Nanobody substitutions against a carboxymuconolactone decarboxylase-like protein

The target is a carboxymuconolactone decarboxylase-like domain-containing protein from Bacillota: MNRESHTTTEQHLGRYKKGVGTYEEKMPAFSRTYNEFTDQCFKDGALSKKQKHLMALGMSVYAQDEYCIIYHTKGCVDHGASEEELLETIAVATAFGSGAAFSQGATLVQEAFGEFAKELQ

The starting binder is a nanobody (VHH) of 119 residues: QLQLVESGGGLVQPGGSLRLSCEASGFTIDDYRMGWYRQAPGKQRELVAFIRPAGSAKLADSVKGRFTISRDNAKNTVYLQMNSLRPEDTAIYYCAAERFEFFSYREYWGKGTPVTVSS

This is the structural model for those sequences.
Amino acid sequence: MNRESHTTTEQHLGRYKKGVGTYEEKMPAFSRTYNEFTDQCFKDGALSKKQKHLMALGMSVYAQDEYCIIYHTKGCVDHGASEEELLETIAVATAFGSGAAFSQGATLVQEAFGEFAKELQ
Amino acid sequence: QLQLVESGGGLVQPGGSLRLSCEASGFTIDDYRMGWYRQAPGKQRELVAFIRPAGSAKLADSVKGRFTISRDNAKNTVYLQMNSLRPEDTAIYYCAAERFEFFSYREYWGKGTPVTVSS
């Protein structure tokens, strides 16, 4: 059985990779410029890369953007964020987004975190 | 140009050790998940180990306890320390870099370095 057909995280990542790949192939200047812009946004500075990914996760949850939620949950895991740090980030987002943000945090964020953290096994 | 260059492969006796290196040029590995894959003749390429930007790592069950992966961002290099080598470890070893952040996906592969474990 193909595991990719059973998880929302894997489906969203696959669609995202395909879509971004089309832009990289057909609009390389756009893709390069956009990637350089985002690199400036997330480089270490007064806030660490980890902190910036936690911020972006909170904003993604508030915005109800499932692609960005999965994307930044992966960024958080890659840059060493703990489950506790993710839960606190969701709590802050919930203060602004109420039950809608909490529902995303309680489901999609926790599912994606579990999947990305399991790569350690 | 953007590339990954593996080195450190060779011929070694069973029980021996090798340290593979993978140096990136044209980009920095700081935000990349770095991995080692291997492919024996007639077999599919398989994941051996990867290491996240923050330093956490995963190794395949077949190499746990014998191999260690590490990264040195200042040297733009990732390493695979291979101890207690077995004939079954014979393969071409490939370095890979993956970055899937925000609105970008980047993937680079090295050309590979051969490792032969035999008497």

The site is mostly helical. The binder's third loop, CDR3, lies against target Tyr16, Tyr34 and Tyr71, an aromatic patch bordered by polar Lys17, Asn35 and Asp39. CDR2 meets target Val77, Asp78 and His79 and the target's C-terminal tail. In CDR1, binder Asp31 and Arg33 form salt bridges with target Lys49 and Glu119, respectively. Residues are numbered sequentially along each chain, without an antibody numbering scheme.

All structures and effects here are computed, by comparing predicted interfaces, and none is measured. Each candidate makes substitutions in the working design, meaning the best binder so far, and is judged against it.

1. How does Pro53Ala/Arg106Tyr affect recognition of the target? Predicted recognition looks essentially the same. In CDR2, Pro53 rests against target Asp78 and His79, whereas alanine makes a backbone-to-backbone hydrogen bond with Asp78. Alanine has the backbone NH that proline lacks, and the new bond may offset the lost packing. In CDR3, Tyr106 lies against target Asn35 as arginine does. Neither substitution is kept.

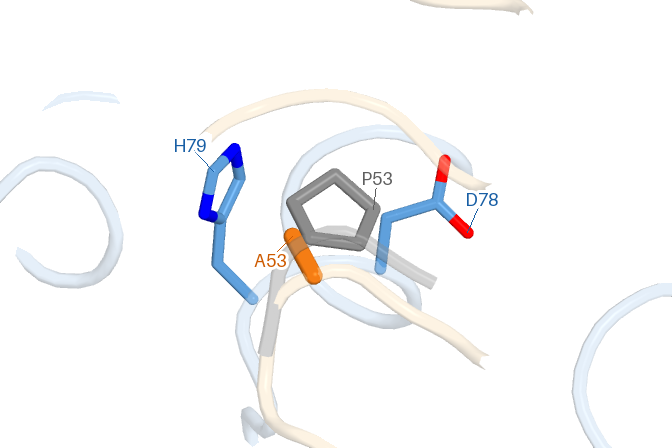
Pro53Ala beside target Asp78 and His79, with the old side chain in gray, the new one in orange and target residues in blue. In every panel, a dashed line is a polar contact in that particular model; the discussion ignores those that don't recur across predictions.

2. What impact does Glu101Gly have on binding strength? Computed strength is about unchanged. Glu101 in CDR3 leans on target Tyr71 and hydrogen bonds to it through the backbone, while glycine only grazes target Tyr16, Asn35 and Tyr71. The glutamate side chain seems to contribute little, but removing it brings no advantage, so it stays.

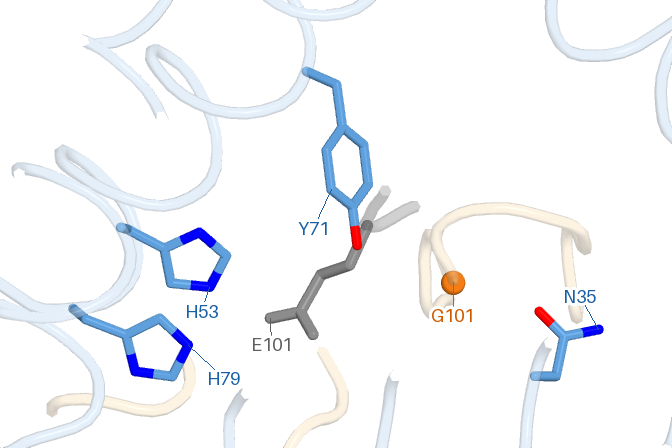
Glu101Gly with target Asn35, His53, Tyr71 and His79.

3. Gain, loss or no change from Phe102Tyr? No real change is predicted. Phe102 in CDR3 sits against target Phe42, Tyr71 and His72. Tyrosine adds a hydrogen bond to His72 and contact with target Tyr34 and Thr38, but gives up Phe42 and a backbone bond to Tyr71. The exchange appears even, and the working design stands.

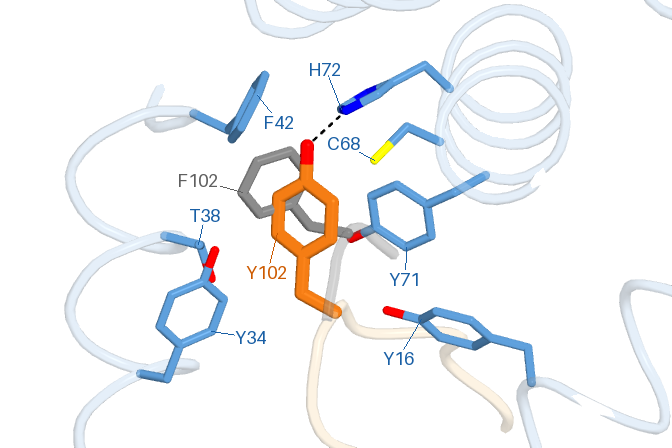
Phe102Tyr among target Tyr34, Thr38, Phe42, Tyr71 and His72.

4. How does Arg52Lys rate as a modification? Harmful to binding, the prediction suggests. Arg52 in CDR2 lies along target Val77 and Asp78, forms a salt bridge with Asp78 and hydrogen bonds to the backbone of target Phe116. The lysine candidate cannot be placed reliably on the target. Since both residues are positive, arginine's longer reach and branched set of hydrogen bond donors probably matter. Arg52 stays.

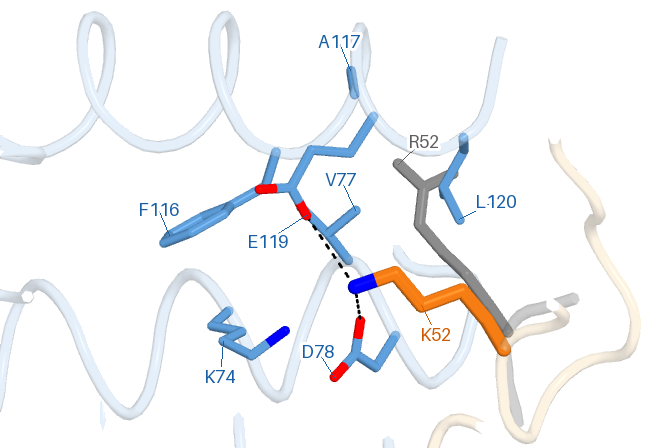
Arg52Lys near target Val77, Asp78, Phe116 and Ala117.

5. What does Ser56Met/Phe102Tyr do to recognition? Modelled recognition stays much as it is. Ser56 in CDR2 has no consistent partner, and the longer methionine merely brushes target Val77. Tyr102 again hydrogen bonds to target His72 and reaches Tyr34 and Thr38, this time retaining phenylalanine's contacts too. Extra contacts do not necessarily make a better design, and the pair is set aside.

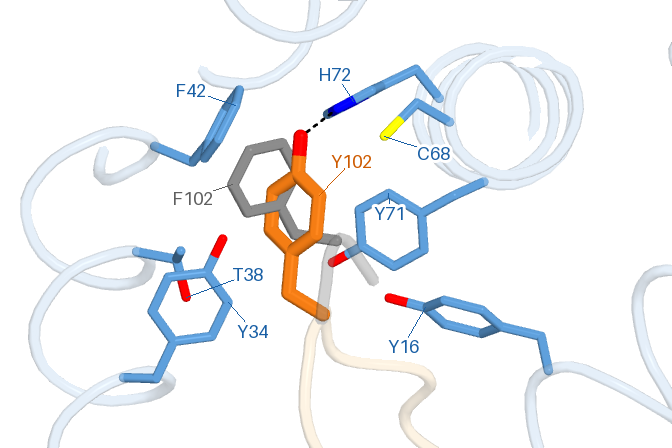
The Phe102Tyr substitution of this pair, with target Tyr34, Thr38, Phe42, Tyr71 and His72.

6. Can you identify the impact of Arg106His on binding strength? Predicted strength is essentially unaffected. Arg106 rests against target Asn35, whereas histidine makes only glancing contact with target Glu24. Binder Glu101 now touches and hydrogen bonds to Asn35, and binder Phe103 reaches target Ser31, so the rest of the loop may compensate. The working design keeps arginine.

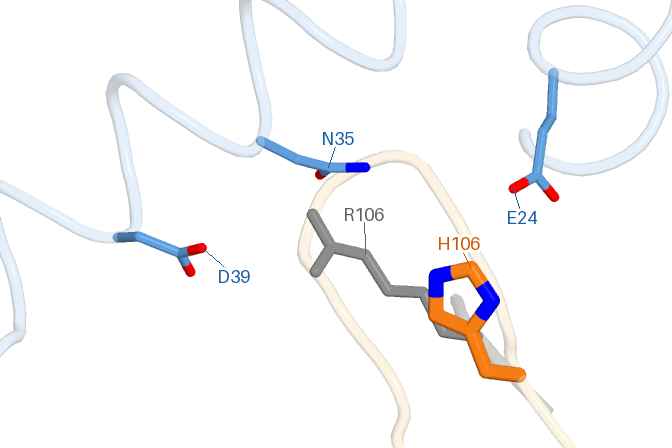
Arg106His with target Glu24, Asn35 and Asp39.

7. Is Phe50Asn/Phe102Val a gain, a loss or neither? A predicted loss. Phe50 in CDR2 lies against target Glu119, and Phe102 against target Phe42, Tyr71 and His72. With both rings replaced by smaller side chains, no dependable bound arrangement emerges. Lost packing is a plausible cause, though neither substitution can be blamed alone. Both are dropped.

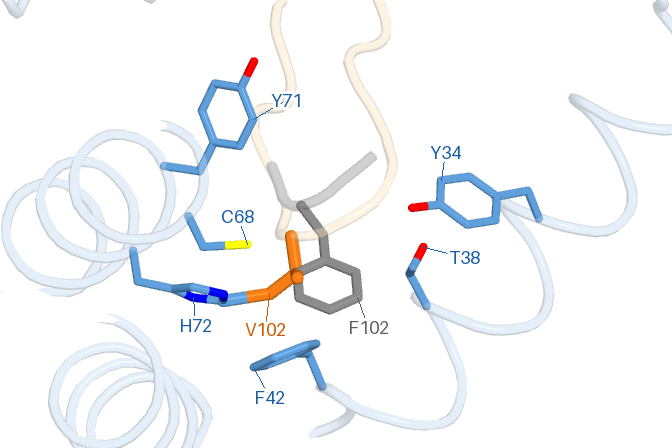
Phe102Val among target Tyr34, Phe42, Tyr71 and His72.

8. How would you rate Arg106Tyr on its own? Most likely neutral for predicted binding. Tyrosine hydrogen bonds to target Asn35, where arginine simply rests against it, and binder Ser104 and the backbone of Tyr105 gain hydrogen bonds to target Glu24. Such polar bonds compete with water, which may explain why they bring no clear benefit. The substitution is not carried forward.

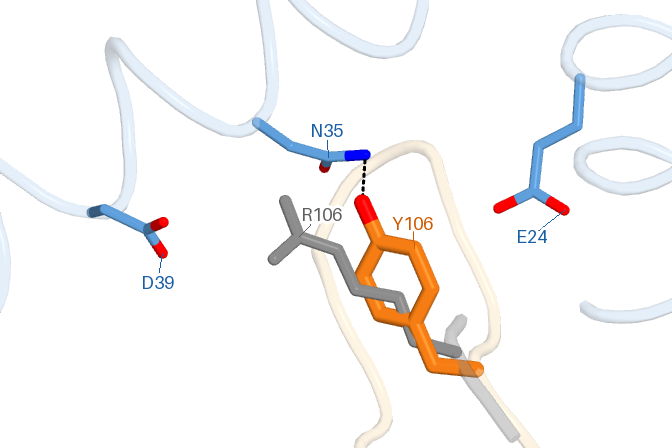
Arg106Tyr with target Glu24, Asn35 and Asp39.

9. How well does the binder recognise the target with Pro53Lys? Predicted recognition suffers. Proline fits against target Asp78 and His79, but the lysine candidate's position is too uncertain to assign contacts. Alanine is tolerated here in candidate 1, so the trouble may be lysine's length or charge more than the loss of the proline ring. Pro53 remains.

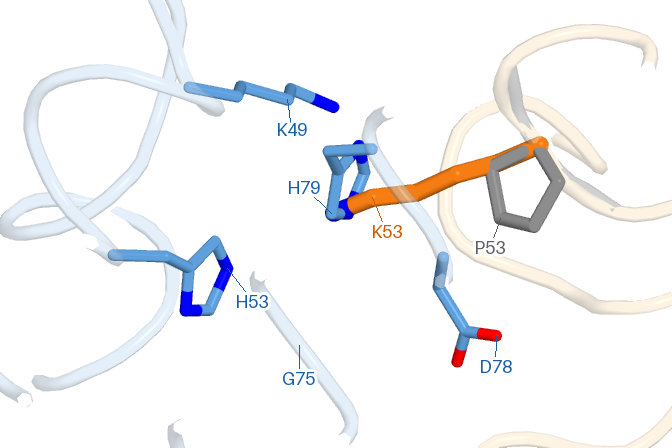
Pro53Lys laid onto the earlier design's pose, near target Lys49, His53, Asp78 and His79.

10. What happens to binding strength with Lys58Asn? Predicted strength increases greatly. Lys58 in CDR2 simply lies against target Leu120. Asparagine hydrogen bonds to the backbone of target Glu119, and both touches and hydrogen bonds to target Gln121. A short amide that can donate and accept hydrogen bonds seems well matched to this tail. Elsewhere, binder Glu98 gains a salt bridge with target Lys74, although binder Arg99 approaches the like-charged target Lys49 and binder Phe102 loses its backbone bond to target Tyr71. This candidate becomes the working design.

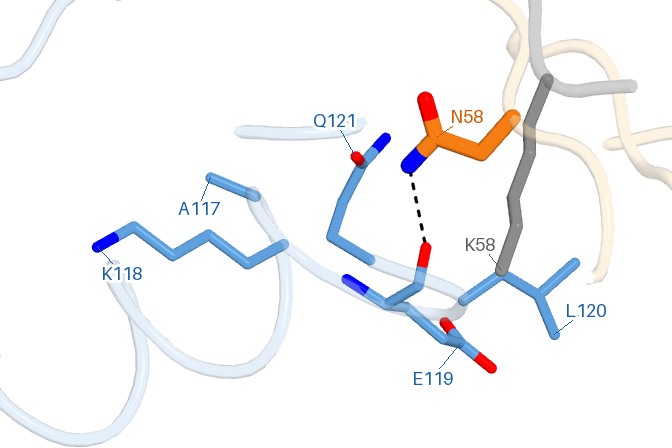
Lys58Asn beside the target stretch from Ala117 to Gln121.

11. Gain, loss or no change from Asn58Tyr/Arg106Pro? A large computed loss. In the working design, Asn58 bonds to the target's tail, while Arg106 touches target Asn35 and pairs with Asp39. The candidate has no trustworthy placement. A bulky ring may be unable to reproduce the amide's bonds, and proline may distort CDR3, but their effects cannot be separated. Neither is adopted.

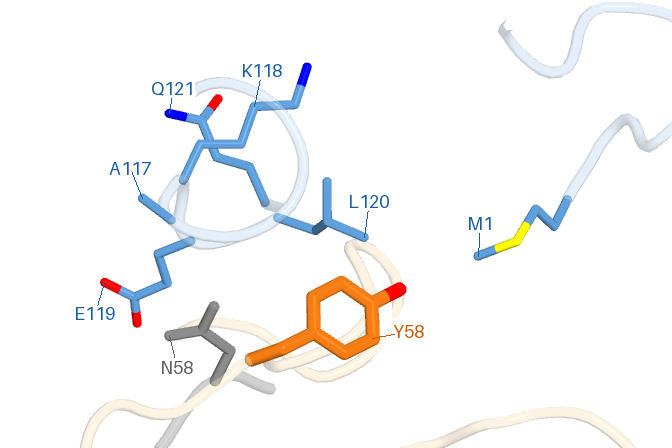
Asn58Tyr with target Met1 and Ala117 to Gln121.

12. How does Arg33Lys rate as a change to the binder? Most likely harmful, by the prediction. Like arginine, lysine forms a salt bridge with target Glu119 and sits near the positive target Lys74, so the local contacts do not explain the result. Among several shifts elsewhere, binder Asn58 loses its hydrogen bond to target Gln121, which may contribute. Arg33 is retained.

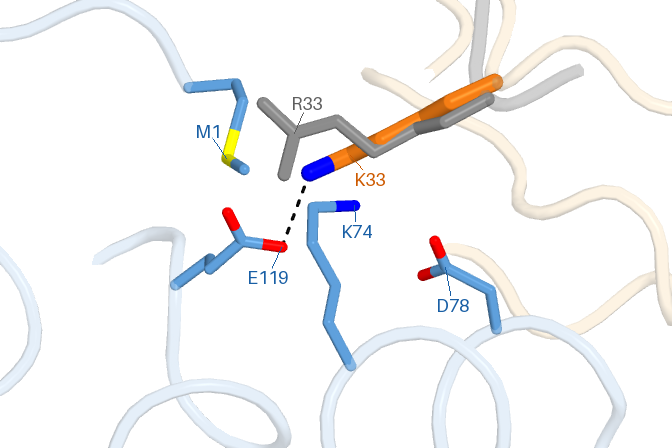
Arg33Lys near target Lys74, Asp78 and Glu119.

13. What is the effect of Phe102Gln/Phe103Met on recognition? Predicted recognition improves. In the current working design, Phe102 touches target Thr38 and Phe42, while Phe103 lies against target Tyr34, Cys68 and Tyr71 and makes backbone hydrogen bonds to Tyr16 and Tyr34. Afterwards, Gln102 takes over the packing against Tyr34 and Tyr71, its backbone bonding to Tyr16 and Tyr71. Met103 settles against target Phe30, Ser31 and Tyr34, with a backbone bond to Asn35. Flexible side chains may let the loop seat better among the target's rings, though the credit belongs to the pair. Both join Asn58 in the working design.

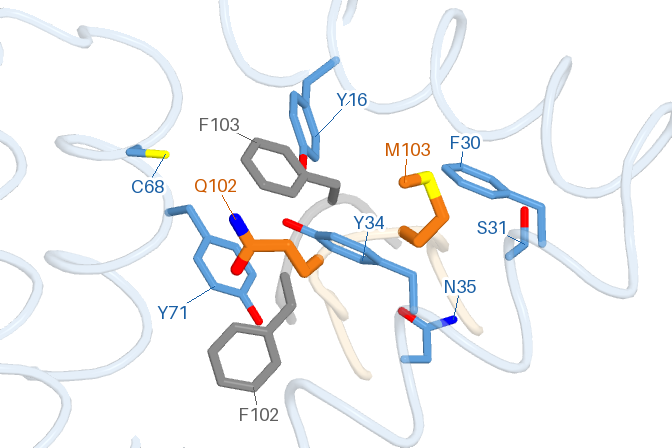
Phe102Gln/Phe103Met, with the old binder laid onto the new pose, among target Tyr16, Phe30, Ser31, Tyr34, Asn35 and Tyr71.

14. What impact does Phe100Leu have on binding strength? Modelled strength increases. Phe100 in CDR3 touches target Leu13, Tyr16, Lys17, Tyr71 and Lys74, whereas leucine keeps only Tyr16 and Tyr71. Meanwhile, binder Glu98 gains a salt bridge with Lys17. The smaller hydrophobic side chain may preserve the useful packing while leaving that lysine room to pair. Leu100 is carried forward.

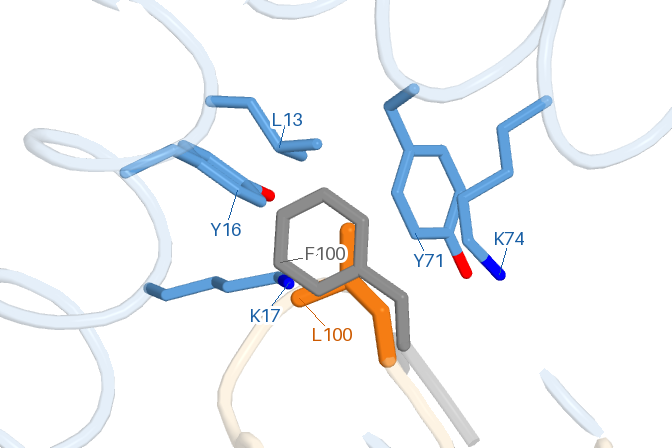
Phe100Leu among target Leu13, Tyr16, Lys17, Tyr71 and Lys74.

15. Does Ser104Thr bring a gain, a loss or no change? No appreciable change is computed. Ser104 in CDR3 now touches target Glu24 and hydrogen bonds to target Asn35, and threonine does the same. Both carry a hydroxyl, and the added methyl group appears to find no new partner. The working design keeps serine.

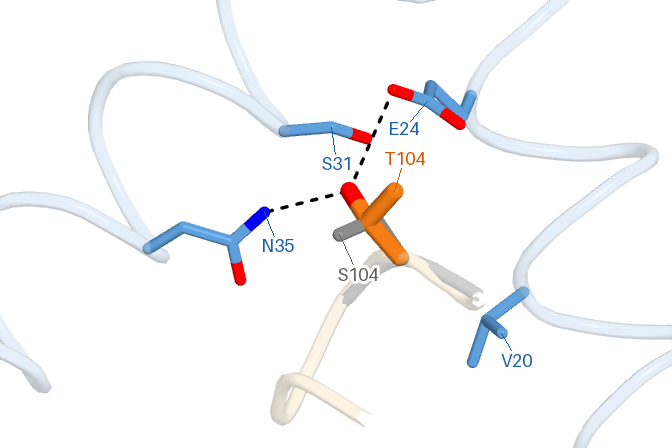
Ser104Thr with target Val20, Glu24, Ser31 and Asn35.

16. How would you rate Arg33Tyr? It is expected to be very harmful to binding. Tyrosine touches and hydrogen bonds to target Lys74 and Asp78, but arginine's salt bridge with target Glu119 is gone. Binder Asp31 also loses its salt bridge with target Lys49, and binder Arg52 lets go of target Val77 and the Ala117 backbone. The neutral ring seems to unsettle both CDR1 and CDR2, outweighing some added CDR3 contacts. Arg33 stays.

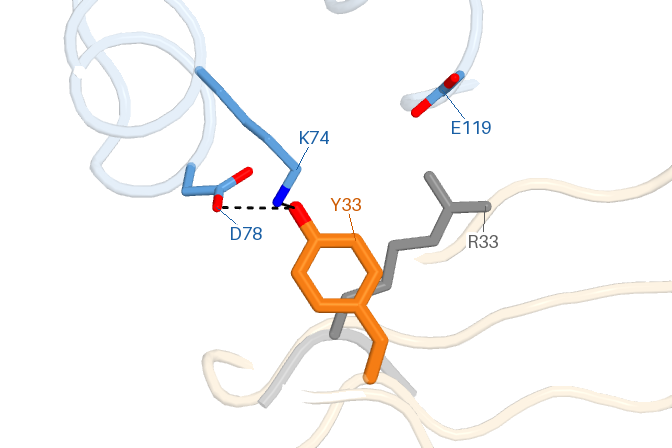
Arg33Tyr near target Lys74, Asp78 and Glu119.

17. How does Gln102Met bear on recognition of the target? Recognition is predicted to be about the same. Methionine reproduces glutamine's packing against target Tyr34, Thr38 and Tyr71 and its backbone bonds to target Tyr16 and Tyr71. Shape and backbone placement therefore seem to count for more here than the side-chain amide. Gln102 remains.

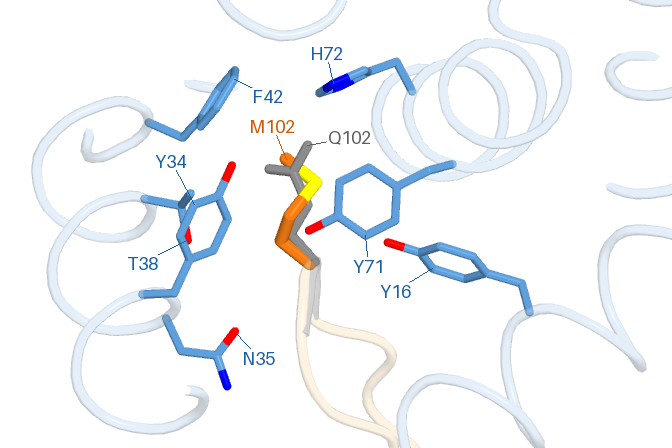
Gln102Met among target Tyr16, Tyr34, Thr38 and Tyr71.

18. Can you identify the impact of Arg33Lys/Pro53Ser on binding strength? Predicted strength decreases sharply. Arg33 pairs with target Glu119 and Pro53 rests on target Asp78, but neither replacement holds a lasting contact. Binder Asp31 loses its bridge to target Lys49, and binder Leu47 and Phe50 come away from target Leu120. Arg33Lys is unfavorable alone in candidate 12, so it probably contributes, while serine's share is unknown. The working design stands.

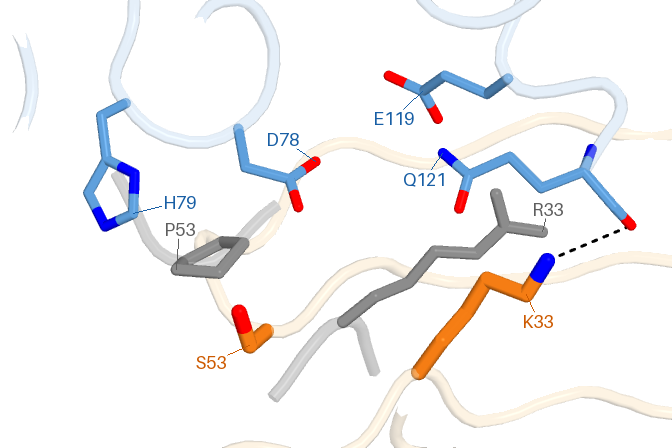
Arg33Lys/Pro53Ser with target Asp78, His79, Glu119 and Gln121.

The best design overall is candidate 14, which carries Lys58Asn/Phe100Leu/Phe102Gln/Phe103Met, has a confidently modelled interface and is predicted to bind far better than the start.

Its sequence is: QLQLVESGGGLVQPGGSLRLSCEASGFTIDDYRMGWYRQAPGKQRELVAFIRPAGSANLADSVKGRFTISRDNAKNTVYLQMNSLRPEDTAIYYCAAERLEQMSYREYWGKGTPVTVSS

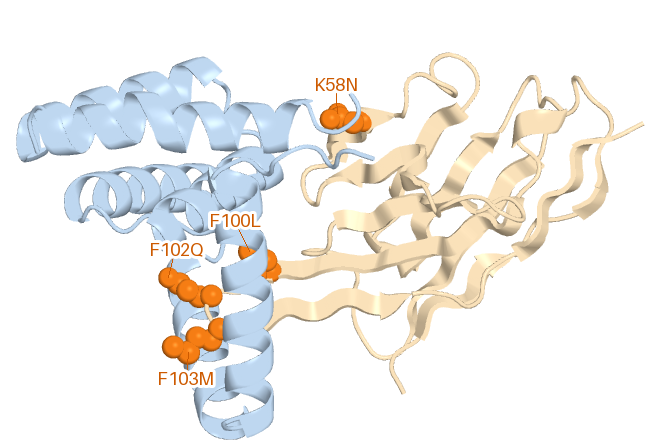
The whole final complex, with the target in pale blue, the binder in pale orange and the side chains that differ from the start as orange spheres.

Along the target's tail, the predictions favor a short amide at binder position 58, the source of the largest single gain. In the best design, Asn58 hydrogen bonds to the backbone of target Ala117 and Glu119, while binder Phe50 and framework Leu47 cover target Leu120. They also favor arginine at binder position 33, pairing with Glu119, and at 52, spanning target Val77, Asp78 and the backbone of Phe116 and Ala117. Binder position 53, beside Asp78, appears best kept as proline, though alanine is tolerated in one pairing.

On the aromatic patch, the predictions favor medium-sized, nonaromatic CDR3 side chains: leucine at 100, and glutamine or methionine at 102 together with methionine at 103. Salt bridges from binder Asp31, Glu98 and Arg99 to target Lys49, Lys17 and Asp39 flank this packing, though none is tested directly. Binder positions 56, 101, 104 and 106 tolerate some variation without clear benefit.

The predictions argue against lysine at binder positions 33, 52 or 53 and tyrosine at 33, as well as the pairs Phe50Asn/Phe102Val, Asn58Tyr/Arg106Pro and Arg33Lys/Pro53Ser. On this target, they appear to reward a side chain's fit and hydrogen bond geometry more than a conserved charge or a longer list of contacts.